# Editing an antibody Fv against ZapA

The target is the cell division protein ZapA from Candidatus Kinetoplastibacterium: MKQIDVSILGRDYSLVCSESEKDNLISAVSYVNDLASQIQEKSKSYTNERVAVMVALQIAGELMGTKISDKSSIIEGVSIGEIREKIDSISLRIESILKK

The starting Fv, with heavy and light chains each numbered sequentially: VH: EVQLVESGGGLVQPGGSLRLSCAASGFTLSKYSMSWVRQAPGKGLEWVATIYSGIDKTYYLDSVKGRFTISRDSSKNTLYLQMNSLRAEDTAVYYCAPIGLSDENYWGQGTLVTVSS VL: DIQMTQSPSSLSASVGDRVTITCKASQNIYTRLAWYQQKPGKAPKTLIYLAKFLATGVPSRFSGSGSGTDFTLTISSLQPEDFATYFCLQALRAPLTFGQGTKVEIK

Computed backbone of the complex, before any changes:
């Protein structure tokens, strides 16, 4: 077994894998980081938690064969914009209740 | 606006060295996995090297391994390719790009490296 | 290493034609395939990422399909600006590998 130290969304992880899985794990971490960076550049106010959720949804959409984007949202599945708006709405409601 | 500008190419003798630079603007280069890709005159595209985001890991084309070093400087938002022990077959236009997974077109114009006596 | 084989290596077509280019991987790359367009003297341009999704600003006449080892780029109605060389790339893992290219020329 091999330990690999990685950084994802500003946090460090020590991951363990077999030698044969090492290159695939490195590619997966890089993919997650590249997606996270793209989302952060387009939505600079997002917390790391919101970015992580959006990355997970992008990857899940890829697995289901559904593009998650504003261009194809109604015909091909849920858009990231719609998900982001719903998450933001819930966050604002919670903040409103807690602060006032 | 996103921009990548390669520089540092030129004419060099076999055995010589060059350092290529790729200056990025409009995005944070260190947050992306970055690659160097080359194209010899009249030929196709050939991957040369990659530096991954989030991992201190680099990969190289076998024929350049040990001679070329990919690196980046986050403070200058710049990617580098140090090329040592240059050979005639290294003659190409060199591009930098975050290839493979981007929904955006982030390719520079390229810089020409010519290795000849 | 994962080899990528494109076919055809060149083709001639008329404006309005449907054009199909294929790319075959030597092993399963899932959907980790991209397509690039390159015109003479210019840098490559990203067309398709993750086998089937259009990059920003790419016209809807371009489409990609496939998963695993067999992939297709289709231009539904060829336009004058589409005469170029097209490359596929596997982006599953290093060493990243390009297909040899397909040149599309005016008939």

Every structure and binding outcome described here comes from computational prediction, not from measurement.

## The light-chain loops and the end of CDR-H3

The first mutant, light L96Y in CDR-L3, comes out ahead of the starting design in the prediction. Neither leucine nor tyrosine holds a consistent contact with the target here, so direct contacts do not explain the gain. The Fv does settle differently on ZapA, and the larger aromatic side chain may act indirectly by adjusting the loops around it. The edit is carried forward, making this mutant the best design so far.

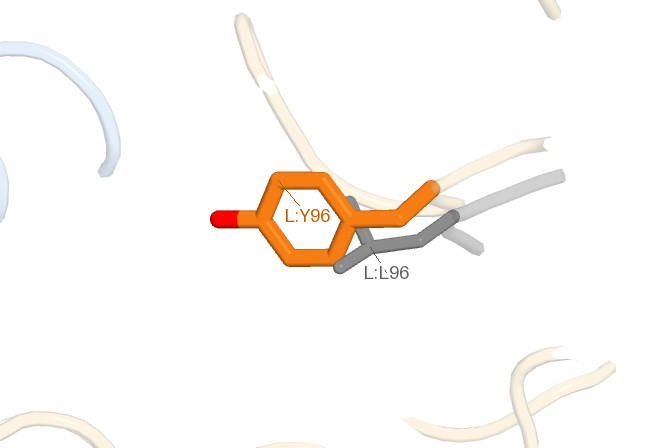
Light L96Y, with the old side chain gray and the new one orange; target residues, blue in the close-ups, are too distant to be drawn here. The close-ups each come from a single predicted structure, whose polar contacts are dashed; the text follows the consensus of the predictions, so the two can differ.

With light L50M in CDR-L2, predicted binding is essentially unchanged. The leucine only grazes target Y31, Q58 and E62, while the longer, more flexible methionine rests against target E62. Exchanging glancing contacts for a firmer one seems to be an even trade, and the leucine stays.

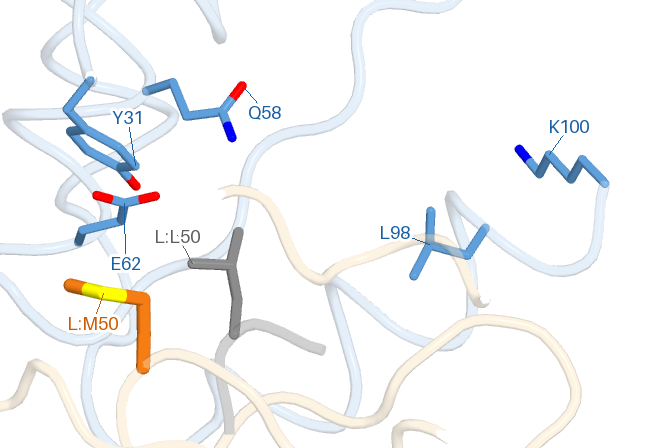
Light L50M, with target Y31, Q58, E62, L98 and K100.

Heavy Y106L, at the end of CDR-H3, is expected neither to help nor to hurt. Neither side chain engages the target in a lasting way, which suggests that the aromatic ring and its hydroxyl contribute little to this interface. The edit is not kept.

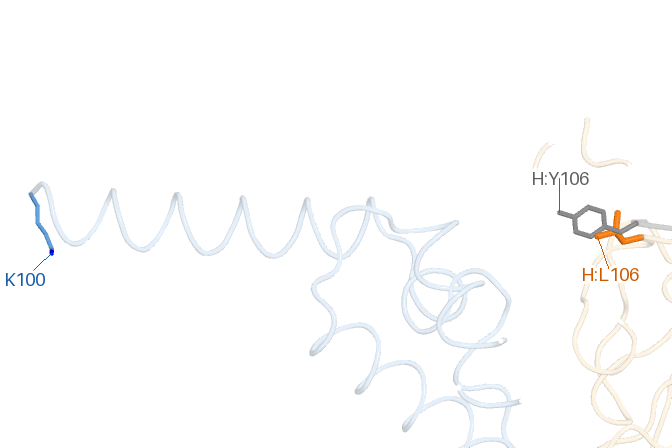
Heavy Y106L, with target K100.

Light F53I in CDR-L2 comes out level with the best design so far. The phenylalanine lies against target K67 in the starting design, but it has no stable partner in the model carrying light L96Y, and isoleucine finds none either. The Fv changes position on the target without predicted benefit, so the phenylalanine remains.

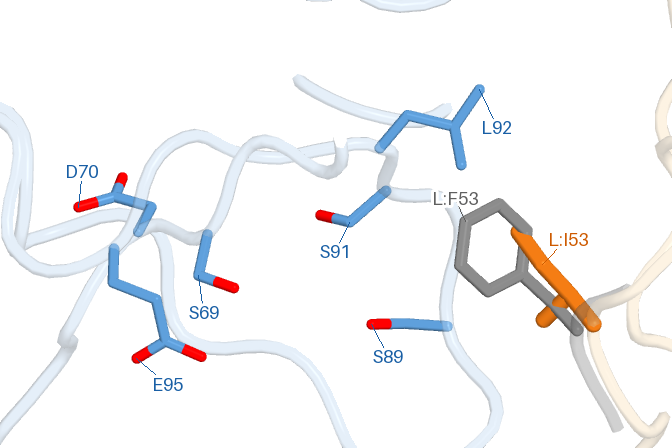
Light F53I, with target S69, D70, S89, S91, L92 and E95.

In CDR-L3, light R93F leaves the modelled interface about as good as before. The arginine donates a hydrogen bond to target N24. Phenylalanine cannot make that bond and instead leans on target S27. The new packing may compensate for the lost polar contact, but there is no net gain and the edit is dropped.

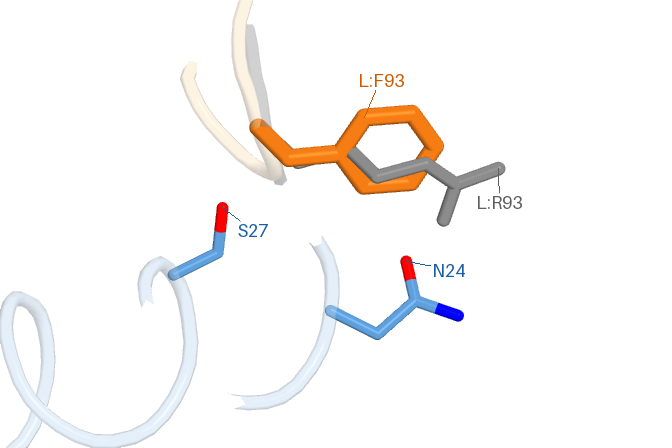
Light R93F, with target N24 and S27.

Light R93H, at the same position, also makes no appreciable difference to predicted binding. Histidine preserves the hydrogen bond to target N24 and adds contact with target D23. Since arginine, histidine and phenylalanine all fare alike, neither a full positive charge nor the bond to target N24 appears decisive. The arginine is retained.

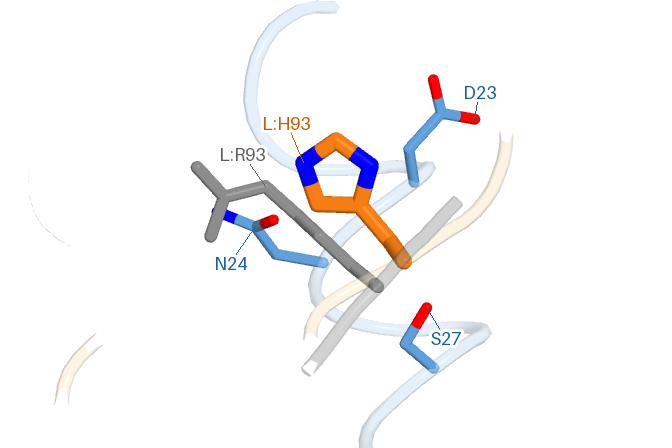
Light R93H, with target D23, N24 and S27.

## CDR-H1 and CDR-L2

The mutant heavy Y32L, in CDR-H1, roughly ties with the best design so far in the prediction. The tyrosine lies along target S37 and Q38 and hydrogen-bonds to target E41. The shorter leucine gives up these contacts and meets target D34, further back along the same helix. The contacts alone do not explain why the exchange costs so little. The tyrosine stays.

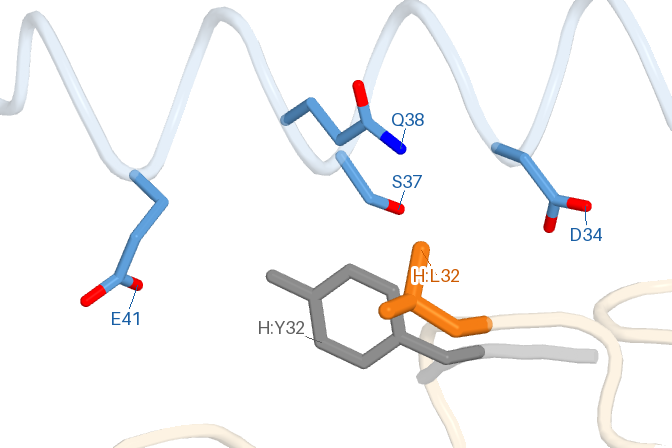
Heavy Y32L, with target D34, S37, Q38 and E41.

Back in CDR-L2, predicted binding holds steady with light F53H. Like the phenylalanine it replaces, the histidine has no persistent contact with the target. Aromatic, aliphatic and polar side chains thus look interchangeable here, at least in this background, and the edit is set aside.

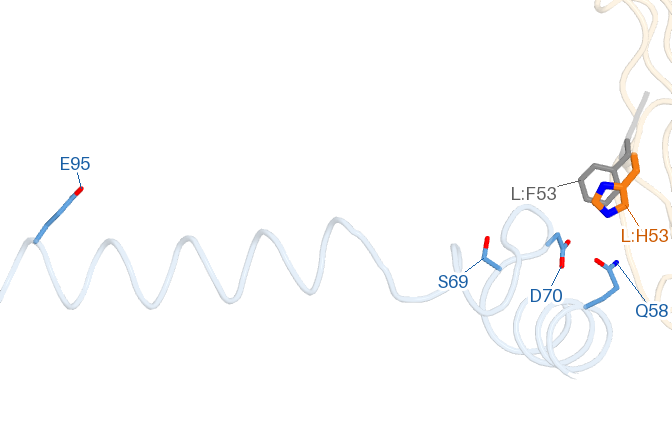
Light F53H, with target Q58, S69, D70 and E95.

## The heavy-chain loops along the target helix

The modelled interface improves with heavy I55S in CDR-H2. The isoleucine sits against a hydrophobic patch formed by target V6, I26 and V29, whereas the small, polar serine only brushes target D5, V6 and I26. Losing such packing would ordinarily be a cost, but the Fv also repositions. Heavy Y52 gains contact with target S27, and heavy K57 is no longer close to the like charge of target K22, although the backbone hydrogen bond from heavy S53 to target N33 is lost.

A plausible reading is that the smaller side chain lets the loop seat itself better and with less repulsion. The edit joins light L96Y in the best design so far.

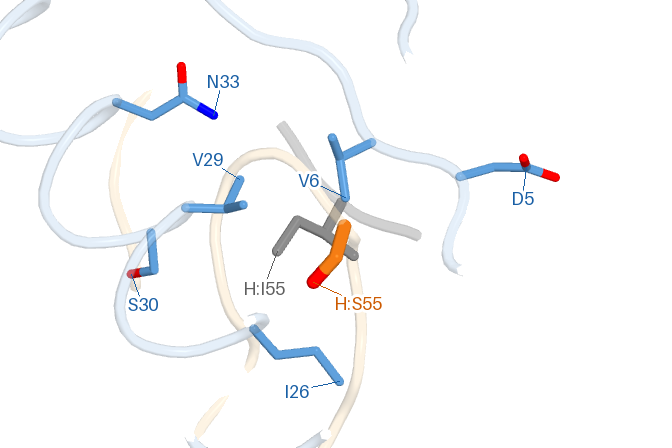
Heavy I55S, with target D5, V6, I26, V29, S30 and N33.

Heavy S102G in CDR-H3 is neutral in the prediction. The serine makes only a marginal contact with target Q38, and glycine makes no reliable one. The hydroxyl therefore seems dispensable, but removing it brings no advantage, and the serine is kept.

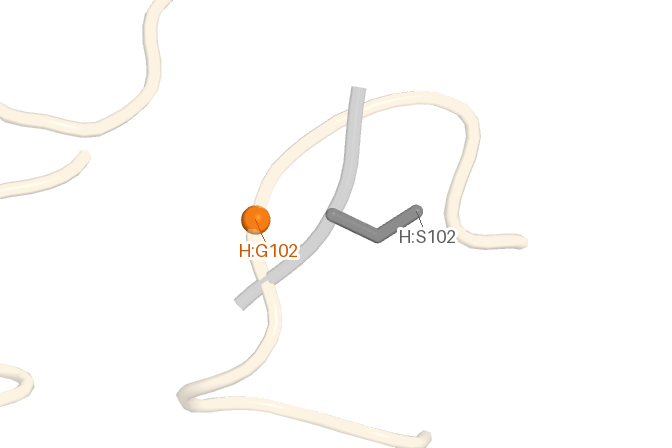
Heavy S102G, with the old binder laid onto the new pose and no target residue near enough to be drawn.

Predicted binding is far weaker with heavy S33H in CDR-H1. The serine hydrogen-bonds to target D34 through both its backbone and its side chain. With histidine, the Fv cannot be placed on the target with any confidence, so there are no new contacts to interpret. A backbone hydrogen bond requires a close approach, and the imidazole ring is probably too bulky for the space between loop and helix. The edit is rejected.

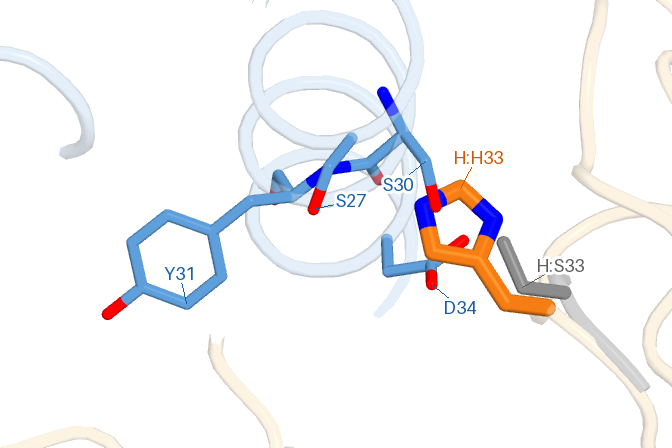
Heavy S33H laid onto the earlier design's pose, with target S27, S30, Y31 and D34.

Heavy S33G, at the same position, is expected to help. Glycine loses the side-chain hydrogen bond to target D34 but keeps the backbone one. Nearby, heavy S53 gains backbone and side-chain hydrogen bonds to target S30, and light R93 comes into contact with target D23.

Glycine is thus ahead of serine, and serine far ahead of histidine. This order suggests that room matters more here than the serine hydroxyl, perhaps because neighbouring loops can then fit more closely to the helix. The edit is carried forward with light L96Y and heavy I55S.

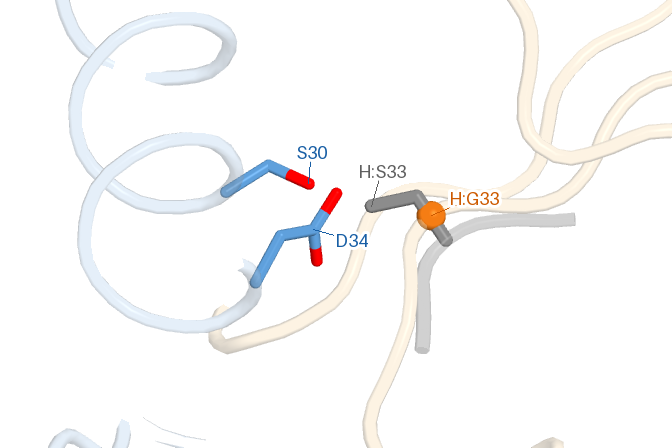
Heavy S33G, with target S30 and D34.

## CDR-H3 and the flank of CDR-H2

Heavy G100L in CDR-H3 falls far behind the best design so far in the prediction. The glycine has no regular contact with the target, yet the leucine mutant yields no trustworthy arrangement of the complex. No lost contact at this position accounts for that. The loop may need a backbone conformation that glycine adopts easily, or may lack space for a side chain. The glycine stays.

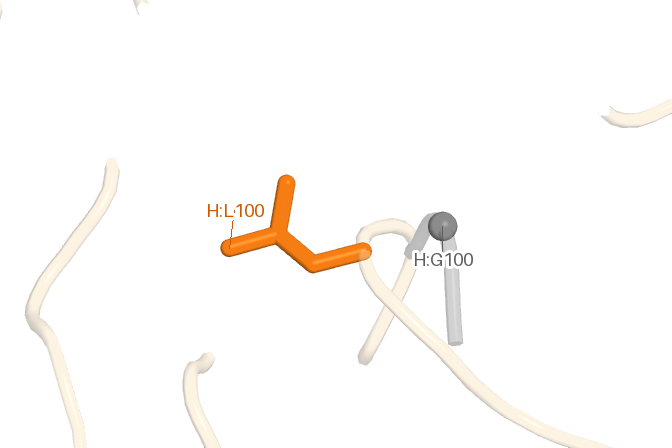
Heavy G100L laid onto the earlier design's pose, with no target residue near enough to be drawn.

With heavy S102N, the modelled interface deteriorates sharply. The serine's faint contact with target Q38 disappears, the asparagine finds no stable partner, and the Fv moves on the target. Losing that contact is unlikely to be the cause, because glycine loses it too without penalty, albeit before heavy S33G is added. More likely, the larger amide side chain disturbs the shape or placement of CDR-H3. The edit is discarded.

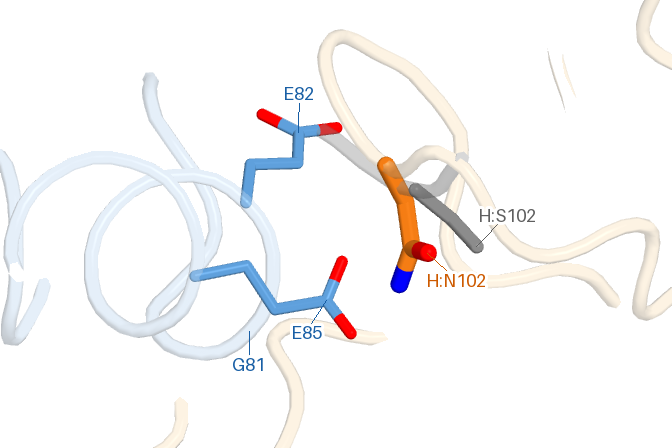
Heavy S102N, with the old binder laid onto the new pose and target G81, E82 and E85 drawn.

Heavy K57L in CDR-H2 is expected to hurt considerably. Lysine and leucine both lie against target I26, and in the mutant heavy L101 even gains contact with target D34, so the contacts do not explain the loss. The unfavourable approach to target K22 is already gone after heavy I55S, which presumably leaves little to gain by removing the charge. A flexible chain with a water-friendly tip may simply suit this site better than a branched hydrophobic one. The lysine is retained.

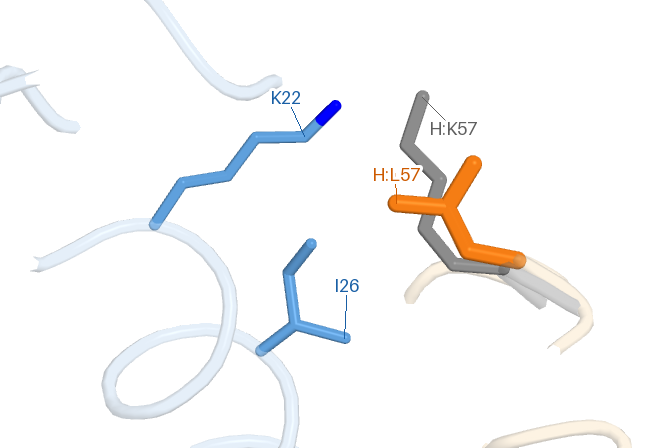
Heavy K57L, with target K22 and I26.

## The whole interface

The best design overall combines light L96Y with heavy S33G/I55S. It comes out far ahead of the starting design in the prediction, and its interface is modelled with moderate confidence.

Its sequence is: VH: EVQLVESGGGLVQPGGSLRLSCAASGFTLSKYGMSWVRQAPGKGLEWVATIYSGSDKTYYLDSVKGRFTISRDSSKNTLYLQMNSLRAEDTAVYYCAPIGLSDENYWGQGTLVTVSS VL: DIQMTQSPSSLSASVGDRVTITCKASQNIYTRLAWYQQKPGKAPKTLIYLAKFLATGVPSRFSGSGSGTDFTLTISSLQPEDFATYFCLQALRAPYTFGQGTKVEIK

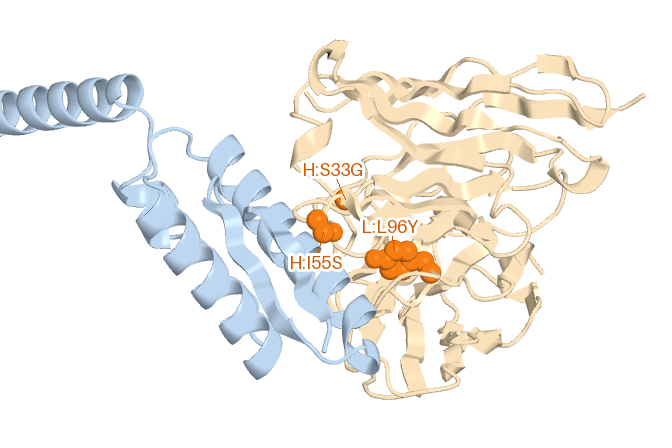
The whole final complex, with the target pale blue, the binder pale orange and the side chains that differ from the start as orange spheres.

The predictions favor a binder whose heavy-chain loops lie close along the target helix from D23 to E41. Backbone hydrogen bonds link heavy K31 to target S37, heavy G33 to target D34, and heavy G54 to target S7 on the adjacent strand. The small hydroxyl side chain of heavy S53 bonds to target S30 and D34. Larger side chains cover the helix: heavy Y52 and Y59 around target I26, heavy L101 on target Y31, and heavy Y32 from target D34 to E41, although leucine is tolerated at this last heavy position.

On the light chain, positively charged R32 forms a salt bridge with target E62, K52 bonds to the backbone of target G65, and the backbone of L92 bonds to target S27. No mutant tests these residues, so their importance is inferred from the model alone. Light positions 50, 53 and 93 and heavy position 106 accept the replacements tried without predicted gain.

The clearest predicted preferences are for glycine at heavy 33, serine over isoleucine at heavy 55, and tyrosine over leucine at light 96, each apparently acting through the fit of the surrounding loops. The predictions also favor keeping lysine at heavy 57, glycine at heavy 100 and a residue as small as serine or glycine at heavy 102. They argue against adding bulk at heavy 33, 100 or 102, and against making heavy 55 or 57 hydrophobic merely because a hydrophobic patch of the target lies nearby.